# A nanobody against nitrogen regulatory protein P-II

The target was nitrogen regulatory protein P-II from the Terrabacteria group: MKLMVFILNKVEVLEDLLREFNTAGIHGATILTSTGMARALHGNDEESPLFGSLRALLDPGREENRTLLLVLRDEQVHAAVSVIQGVVGDLNKPDTGIVFTLPIDLVEGVRK

The starting nanobody, numbered sequentially along its chain, was: EVQLVESGGGLVQAGGSLRLSCVASGITSLSPYMAWYRQPPGNERDWVATIVRDYINYADSVKGRFTVSRDNAKNTLYLQMNSLEPEDTATYYCWDGKRDIWGQGTLVTVSS

Folding the sequences together gives this model.
């Protein structure tokens, strides 16, 4: 089993991504709201304090991204990466996201 | 009752070509998510290629030499293998990622 961590910067495609995971037989993901260091450091880089305050009021989550945690069988890892690339596009492009996996020594509570 | 049957394997000289077929039975259409894997003798199963709808991704070791295609009218997934090398010797498996179903495999032997 592998833990996949996908940091999704293009939050607008999240629903499409989840739908494509389901089509691919990947039925479980935990979704966390998260913020990257670059966005956290530039979050107050506004020319006007009034605009910054108004933007925060109207769009309080605009600098956040999503972190998806997936517990996958080893053969599903490339599957999940292919789904991500199909929905998000080339991950090497700026501001798209990053995906990686870690081996899991022990897992309980997975349906199967 | 859904079954995948691979065919088209055999012995081929280095530099040669083969086309593998994966015929799906017991369904009305191929899964939108399918993949090719291979297992070299005495080794673990390696990912070869994935197709998710129209998006196709390849392992670095086969990119440019292998091509995946599908014929939905025949419920068949293909793997066109060109410029074969001895390192491509393996049993090749078709995988339905949505249903988690594997074919029986077809042996490809590439002689130098």
């Amino acid at each position: 089993m592998k833990l996949m961590v996908f940091i999704l910067n293009k939050v607008e495609v999240l629903e499409d991504l989840l739908r494509e995971f389901n089509t691919a037989g990947i039925h479980g993901a935990t979704i966390l709201t998260s913020t990257g260091m670059a966005r956290a450091l530039h979050g107050n880089d506004e020319e006007s304090p009034l605009f910054g305050s108004l933007r925060a009021l109207l769009d309080p989550g605009r600098e956040e991204n999503r972190t998806l945690l997936l517990v996958l069988r080893d053969e599903q890892v490339h599957a999940a990466v292919s789904v991500i690339q199909g929905v998000v596009g080339d991950l090497n492009k700026p501001d798209t996201g990053i995906v990686f996996t870690l081996p899991i020594d022990l897992v309980e509570g997975v349906r199967k | 009752e859904v079954q995948l049957v691979e065919s088209g394997g055999g012995l081929v000289q280095a530099g040669g070509s083969l086309r593998l077929s994966c015929v799906a039975s017991g369904i009305t259409s191929l899964s939108p998510y399918m993949a090719w894997y291979r297992q070299p003798p005495g080794n673990e199963r390696d990912w070869v290629a994935t197709i998710v709808r129209d998006y196709i991704n390849y392992a670095d070791s086969v990119k440019g030499r292998f091509t995946v295609s599908r014929d939905n009218a025949k419920n068949t997934l293909y793997l066109q293998m060109n410029s074969l090398e001895p390192e491509d010797t393996a049993t090749y498996y078709c995988w339905d990622g949505k249903r988690d179903i594997w074919g029986q495999g077809t042996l490809v032997t590439v002689s130098s």

The structures and binding outcomes here are all predictions, with no measurements behind them.

## CDR2 and the target helix around S82

The first candidate carried N57R, in the binder's CDR2, and predicted affinity increased sharply. The asparagine had made a hydrogen bond to target Q85. Arginine gave that up, but lay along target V81 and S82 and hydrogen-bonded to S82 and the backbone of H78. Its long stem and hydrogen-donating tip probably let it engage neighbouring turns of the helix at once. This became the parent sequence, the basis for further mutations.

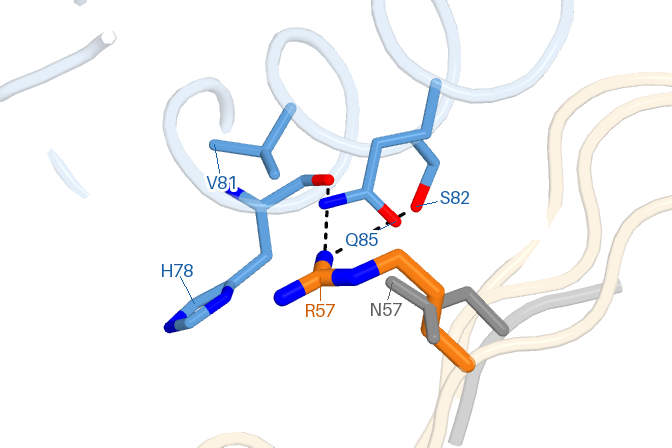
N57R is shown with the old side chain in gray, the new one in orange, and target H78, V81, S82 and Q85 in blue. The close-ups each come from a single predicted structure, whose polar contacts are dashed; the text goes by what most predictions agree on, which may be fewer bonds.

At the same position, R57D was strongly disfavored by the calculation. Aspartate only grazed target S82 and Q85, and the arginine's hydrogen bonds were gone. A short carboxylate has no hydrogen to donate to a backbone carbonyl, which may account for much of the loss. R57 stayed.

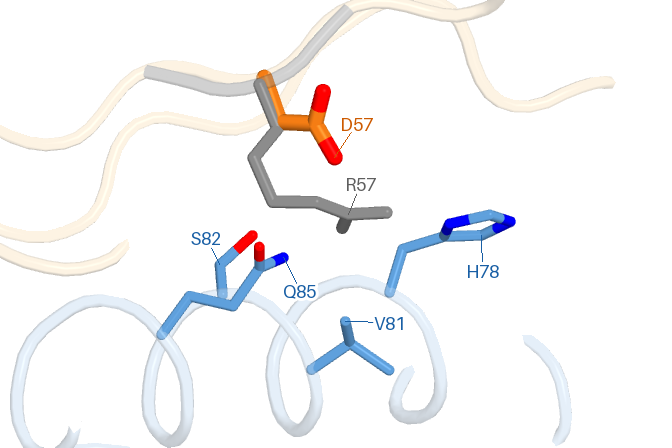
R57D is shown beside target H78, V81, S82 and Q85.

Next came Y55I/K98Q, spanning CDR2 and CDR3, and the pair was expected to help. Isoleucine kept the tyrosine's contacts with target S82, Q85 and G86, though not its hydrogen bond to Q85. Where the lysine had merely skimmed the target, glutamine bonded to the backbone of T23. Meanwhile, binder R57 traded its bond to target S82 for another to H78, and binder T50 drew away from S82. We cannot divide the credit between these mutations; both entered the parent sequence.

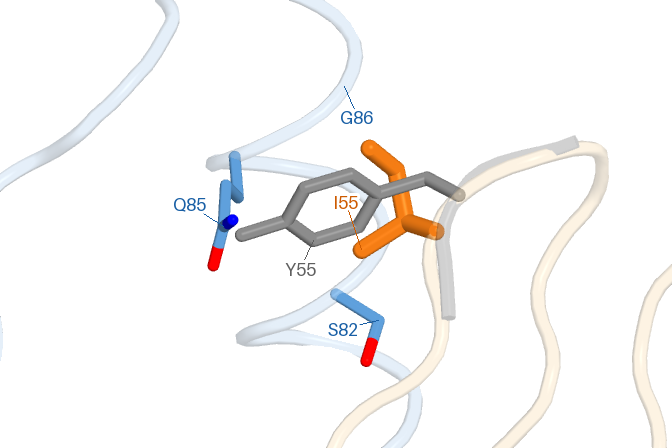
Y55I is shown with target S82, Q85 and G86.

## The target patch from E20 to A24

With Y33H/R57K, predicted affinity decreased steeply. In the parent sequence, Y33 of CDR1 hydrogen-bonded to target E20 and rested against E20, T23, A24 and V83, while binder R57 held the helix around target H78. The candidate could not be placed reliably on the target, so we have no new contacts to interpret. Disturbing both sites together may have been too much, and neither mutation was kept.

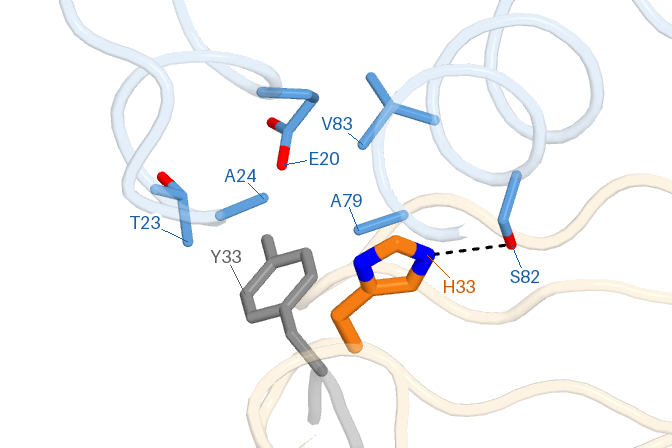
Y33H is shown among target E20, T23, A24, A79, S82 and V83.

Y33Q/R53I was expected to hurt badly. It removed the aromatic ring and also the salt bridge from binder R53 to target E20, and no trustworthy binding arrangement emerged. Replacing both partners of that glutamate is a plausible cause, although the pair does not tell us which mattered more.

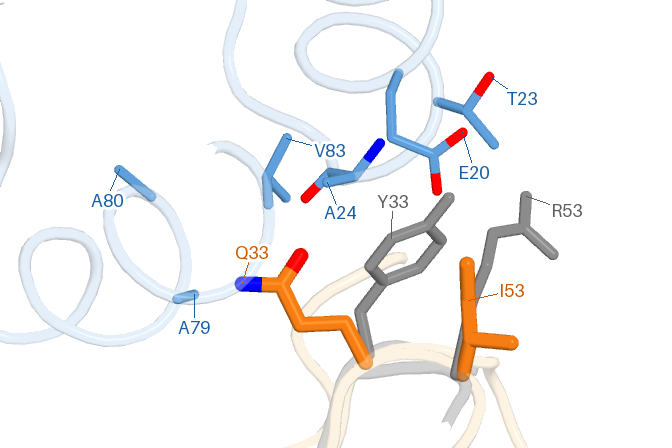
Y33Q/R53I is laid onto the earlier design's pose, near target E20, T23, A24 and V83.

In CDR3, G97I was expected to enhance affinity. Glycine, with no side chain, had hardly reached target A24 and G25. Isoleucine settled against target A24 and A79, and I read this as a nonpolar side chain filling the space beside two small alanines. Binder Q98 also came to rest against target T23, while binder Y33 lost close packing with target E20 and V83, as did binder R53 with E20. I97 joined the parent sequence.

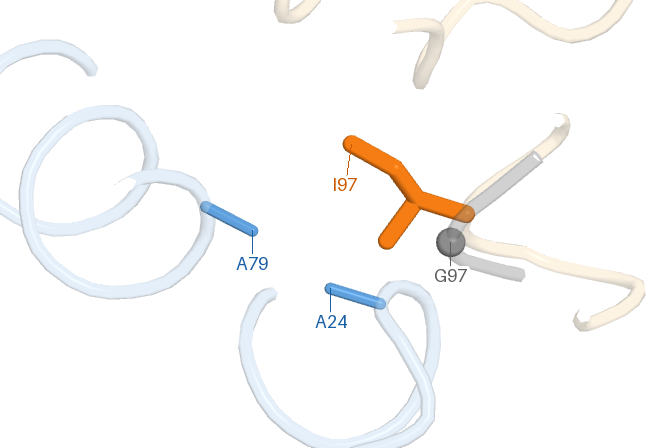
G97I is shown with target A24 and A79.

Back in CDR1, the calculation disfavored Y33K. Lysine replaced the tyrosine's hydrogen bond to target E20 with a salt bridge, bonded to T23, and touched T23, A24 and V83. Those local contacts look attractive and do not explain the result. Elsewhere, though, binder R57 lost a hydrogen bond to target H78, binder T50 shifted from H78 to S82, and binder V52 left target V83. Perhaps the rigid ring helped seat the wider interface. Y33 was retained.

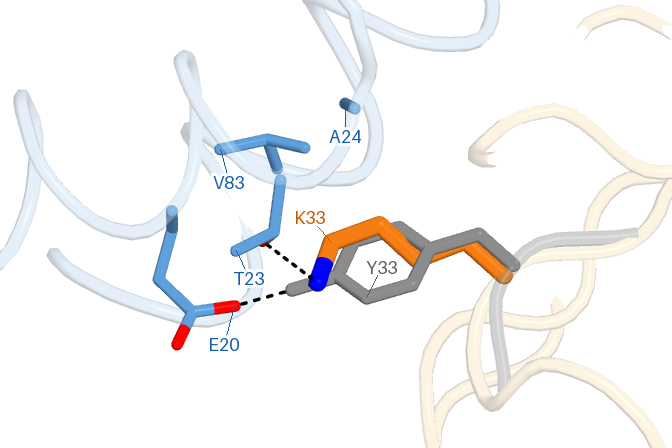
Y33K is shown against target E20, T23, A24 and V83.

Predicted affinity also decreased with I97P. Proline only brushed target A24 and G25, much as glycine had, and the isoleucine's contact with A79 disappeared. Taken together, the three residues suggest that this position needed enough nonpolar reach to meet both alanines, so I97 remained.

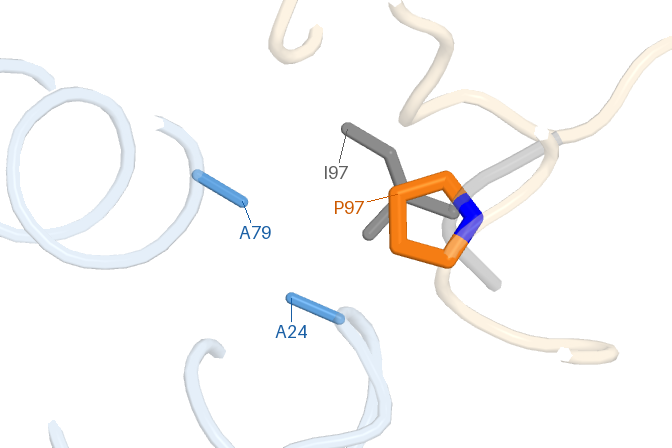
I97P is shown next to target A24 and A79.

The CDR2 mutation R53Y was expected to reduce affinity. Arginine had formed a salt bridge with target E20, whereas tyrosine made only glancing contact there. Binder V52 and I55 also lost their contacts with target V83 and G86, respectively. A neutral ring was apparently a poor substitute for a positive charge facing this glutamate, and R53 stayed.

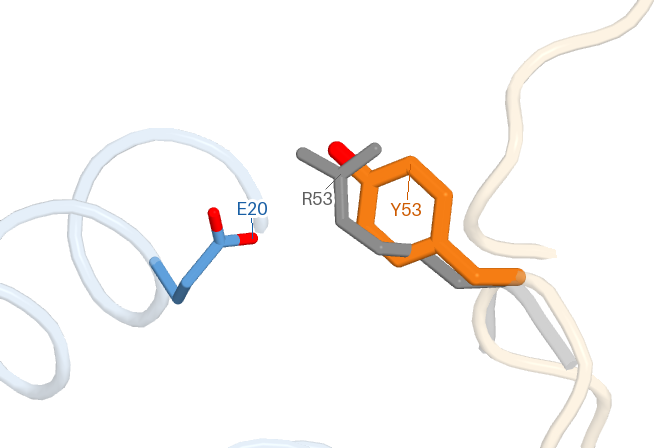
R53Y is shown with target E20.

One position earlier, V52Y was disfavored. Valine had sat against target S82 and V83; tyrosine kept both, reached G86 and hydrogen-bonded to E20. But binder T50 lost its contact with target H78 and its hydrogen bond to S82, and binder I55 left target Q85, which now bonded to binder R57. The larger ring may have gained its contacts at its neighbours' expense. The parent sequence kept valine.

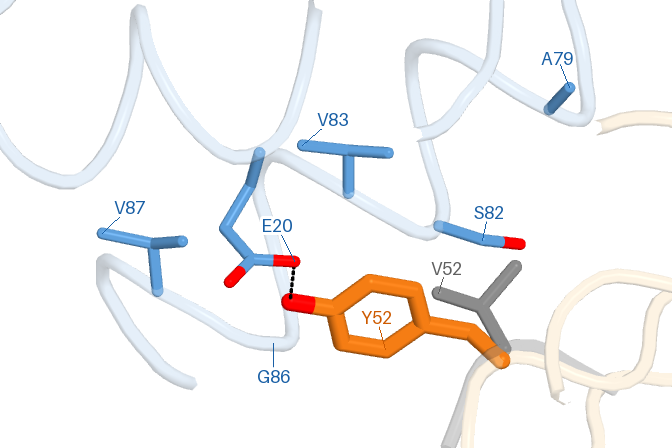
V52Y is shown with surrounding target residues, including E20, S82, V83 and G86.

## CDR3 and CDR2 across the helical face

W95N/Q98S changed two CDR3 residues and was expected to hurt. Tryptophan had covered target E75 and Q76, while asparagine found no lasting partner. Serine touched target A24 in place of the glutamine's T23, and binder I97 lost its own contact with A24. Losing the broad indole surface is a reasonable suspect, but neither mutation was tested alone, and neither was carried forward.

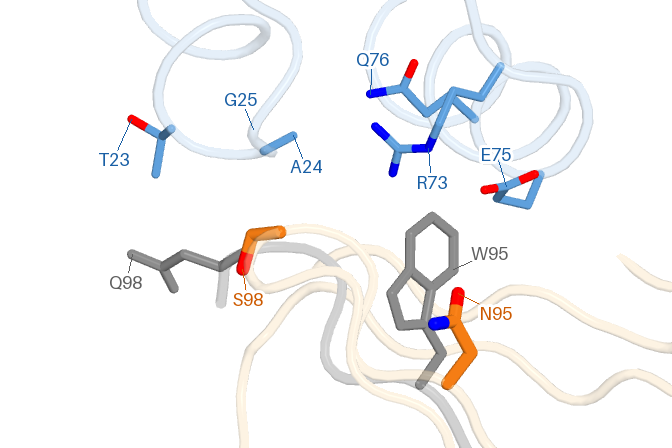
W95N/Q98S is shown with target T23, A24, G25, R73, E75 and Q76.

When R57K was tried by itself, predicted affinity decreased. Lysine preserved the charge, yet scarcely met target S82 and Q85 and made neither of the arginine's hydrogen bonds to H78. Binder T50 also lost its hold on target H78 and S82. Positive charge alone, it seems, was not enough here.

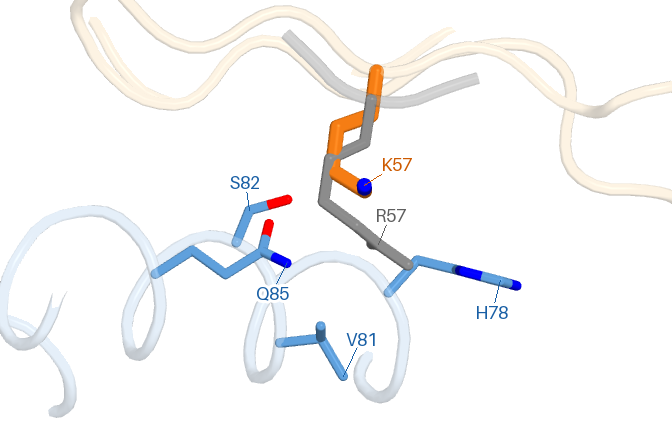
R57K is shown beside target H78, V81, S82 and Q85.

The nonpolar alternative, R57L, was likewise expected to reduce affinity. Leucine lay against target V81, S82 and Q85, but its side chain could not hydrogen-bond to H78. With asparagine, aspartate, lysine and leucine all trailing arginine, the likeliest reading is that this site rewarded length combined with the guanidinium group's hydrogen bonds. R57 was kept again.

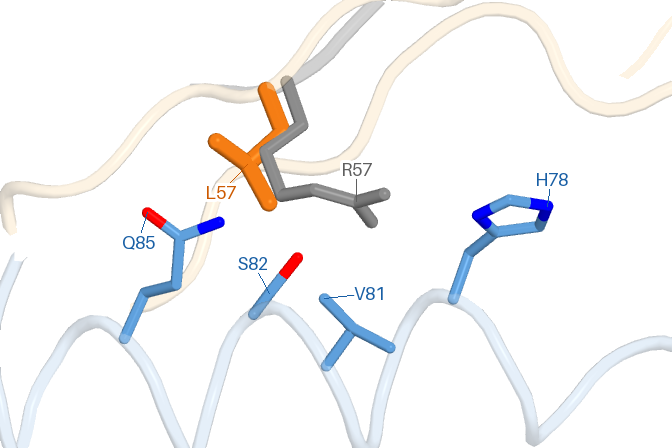
R57L is shown against target H78, V81, S82 and Q85.

For R53E/D100N, the decrease in predicted affinity was large. The parent sequence had salt bridges from binder R53 to target E20 and from binder D100 to target R73. These mutations reversed the first binder charge and neutralized the second. No dependable complex was obtained, so repulsion from E20 remains an inference, and the share due to D100N is unknown. Both were dropped.

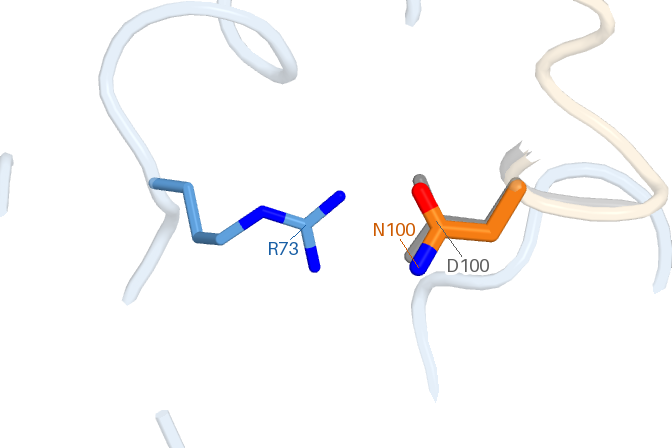
D100N is shown near target R73, with the variant laid onto the earlier design's pose.

The calculation heavily disfavored T50R/I55V. Threonine had touched target H78 and hydrogen-bonded to S82, and isoleucine had leaned on target Q85 and G86. The candidate's position on the target was too uncertain to assign contacts. Arginine might have crowded a site suited to a small residue, while valine would have had less reach, but those effects cannot be separated. The parent sequence was unchanged.

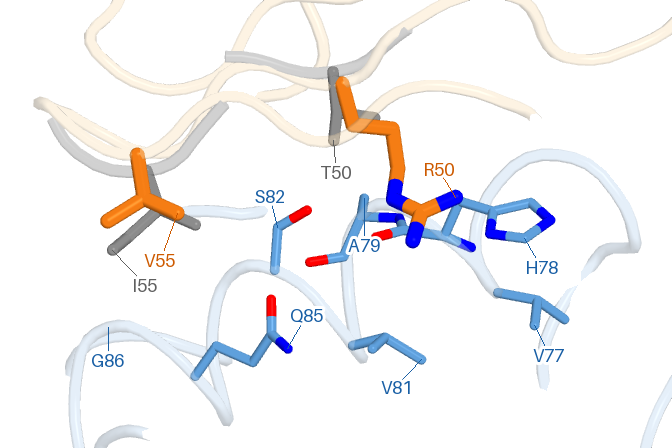
T50R/I55V is laid onto the earlier design's pose, alongside target H78, V81, S82, Q85 and G86.

Q98N shortened a CDR3 side chain by one methylene group and was expected to hurt. Glutamine had rested against target T23; asparagine hydrogen-bonded to its backbone instead. Farther away, binder T50 lost its contact with target H78 and touched S82 without a hydrogen bond. These modest shifts offer no clear explanation, and Q98 stayed.

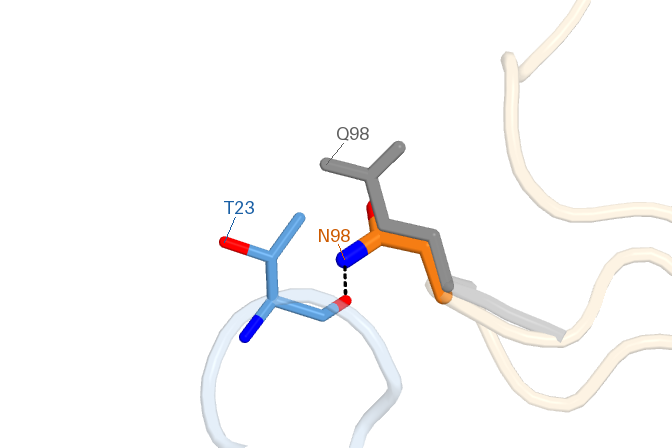
Q98N is shown with target T23.

## The interface as a whole

The best design overall carried Y55I/N57R/G97I/K98Q. Its predicted affinity was far above that of the starting nanobody, and its interface was modelled with confidence.

Its sequence was: EVQLVESGGGLVQAGGSLRLSCVASGITSLSPYMAWYRQPPGNERDWVATIVRDIIRYADSVKGRFTVSRDNAKNTLYLQMNSLEPEDTATYYCWDIQRDIWGQGTLVTVSS

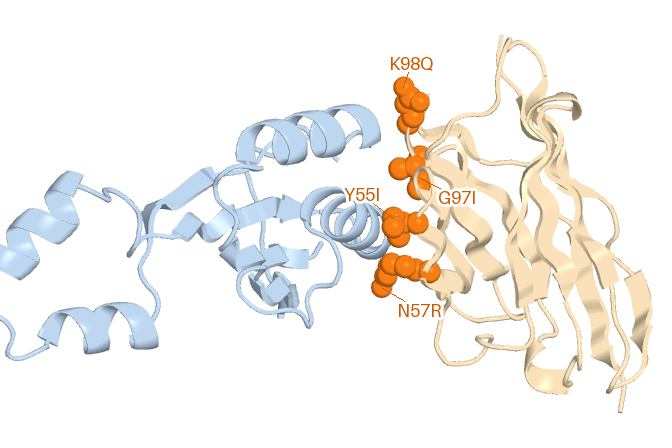
The whole final complex is shown with the target in pale blue, the binder in pale orange, and side chains that differ from the start as orange spheres.

So what did this target want from a binder? Most clearly, the predictions favored arginine at binder position 57, lying along target V81 and S82 and hydrogen-bonding to H78. They also favored a nonpolar side chain such as isoleucine at binder 97, spanning target A24 and A79. Facing target E20, they preferred tyrosine at binder 33 and a positive arginine at 53, with a compact valine at 52 beside them.

Support for binder T50, I55, W95 and D100 was less direct, because each changed only in a pair. The favored combination had a small hydroxyl-bearing residue at 50, a branched nonpolar one at 55, a broad aromatic at 95 and an acid opposite target R73. Glutamine was preferred over asparagine at binder 98. Framework residues Y37 and W102 met target E75, and framework W47 met target H78, but none was varied.

The predictions argued against removing the binder's salt-bridge partners, shrinking residues 57 or 97, and adding bulk at 52 or perhaps 50. And as Y33K and V52Y showed, a residue could gain contacts of its own while predicted affinity fell, so it was worth watching what happened to the rest of the interface.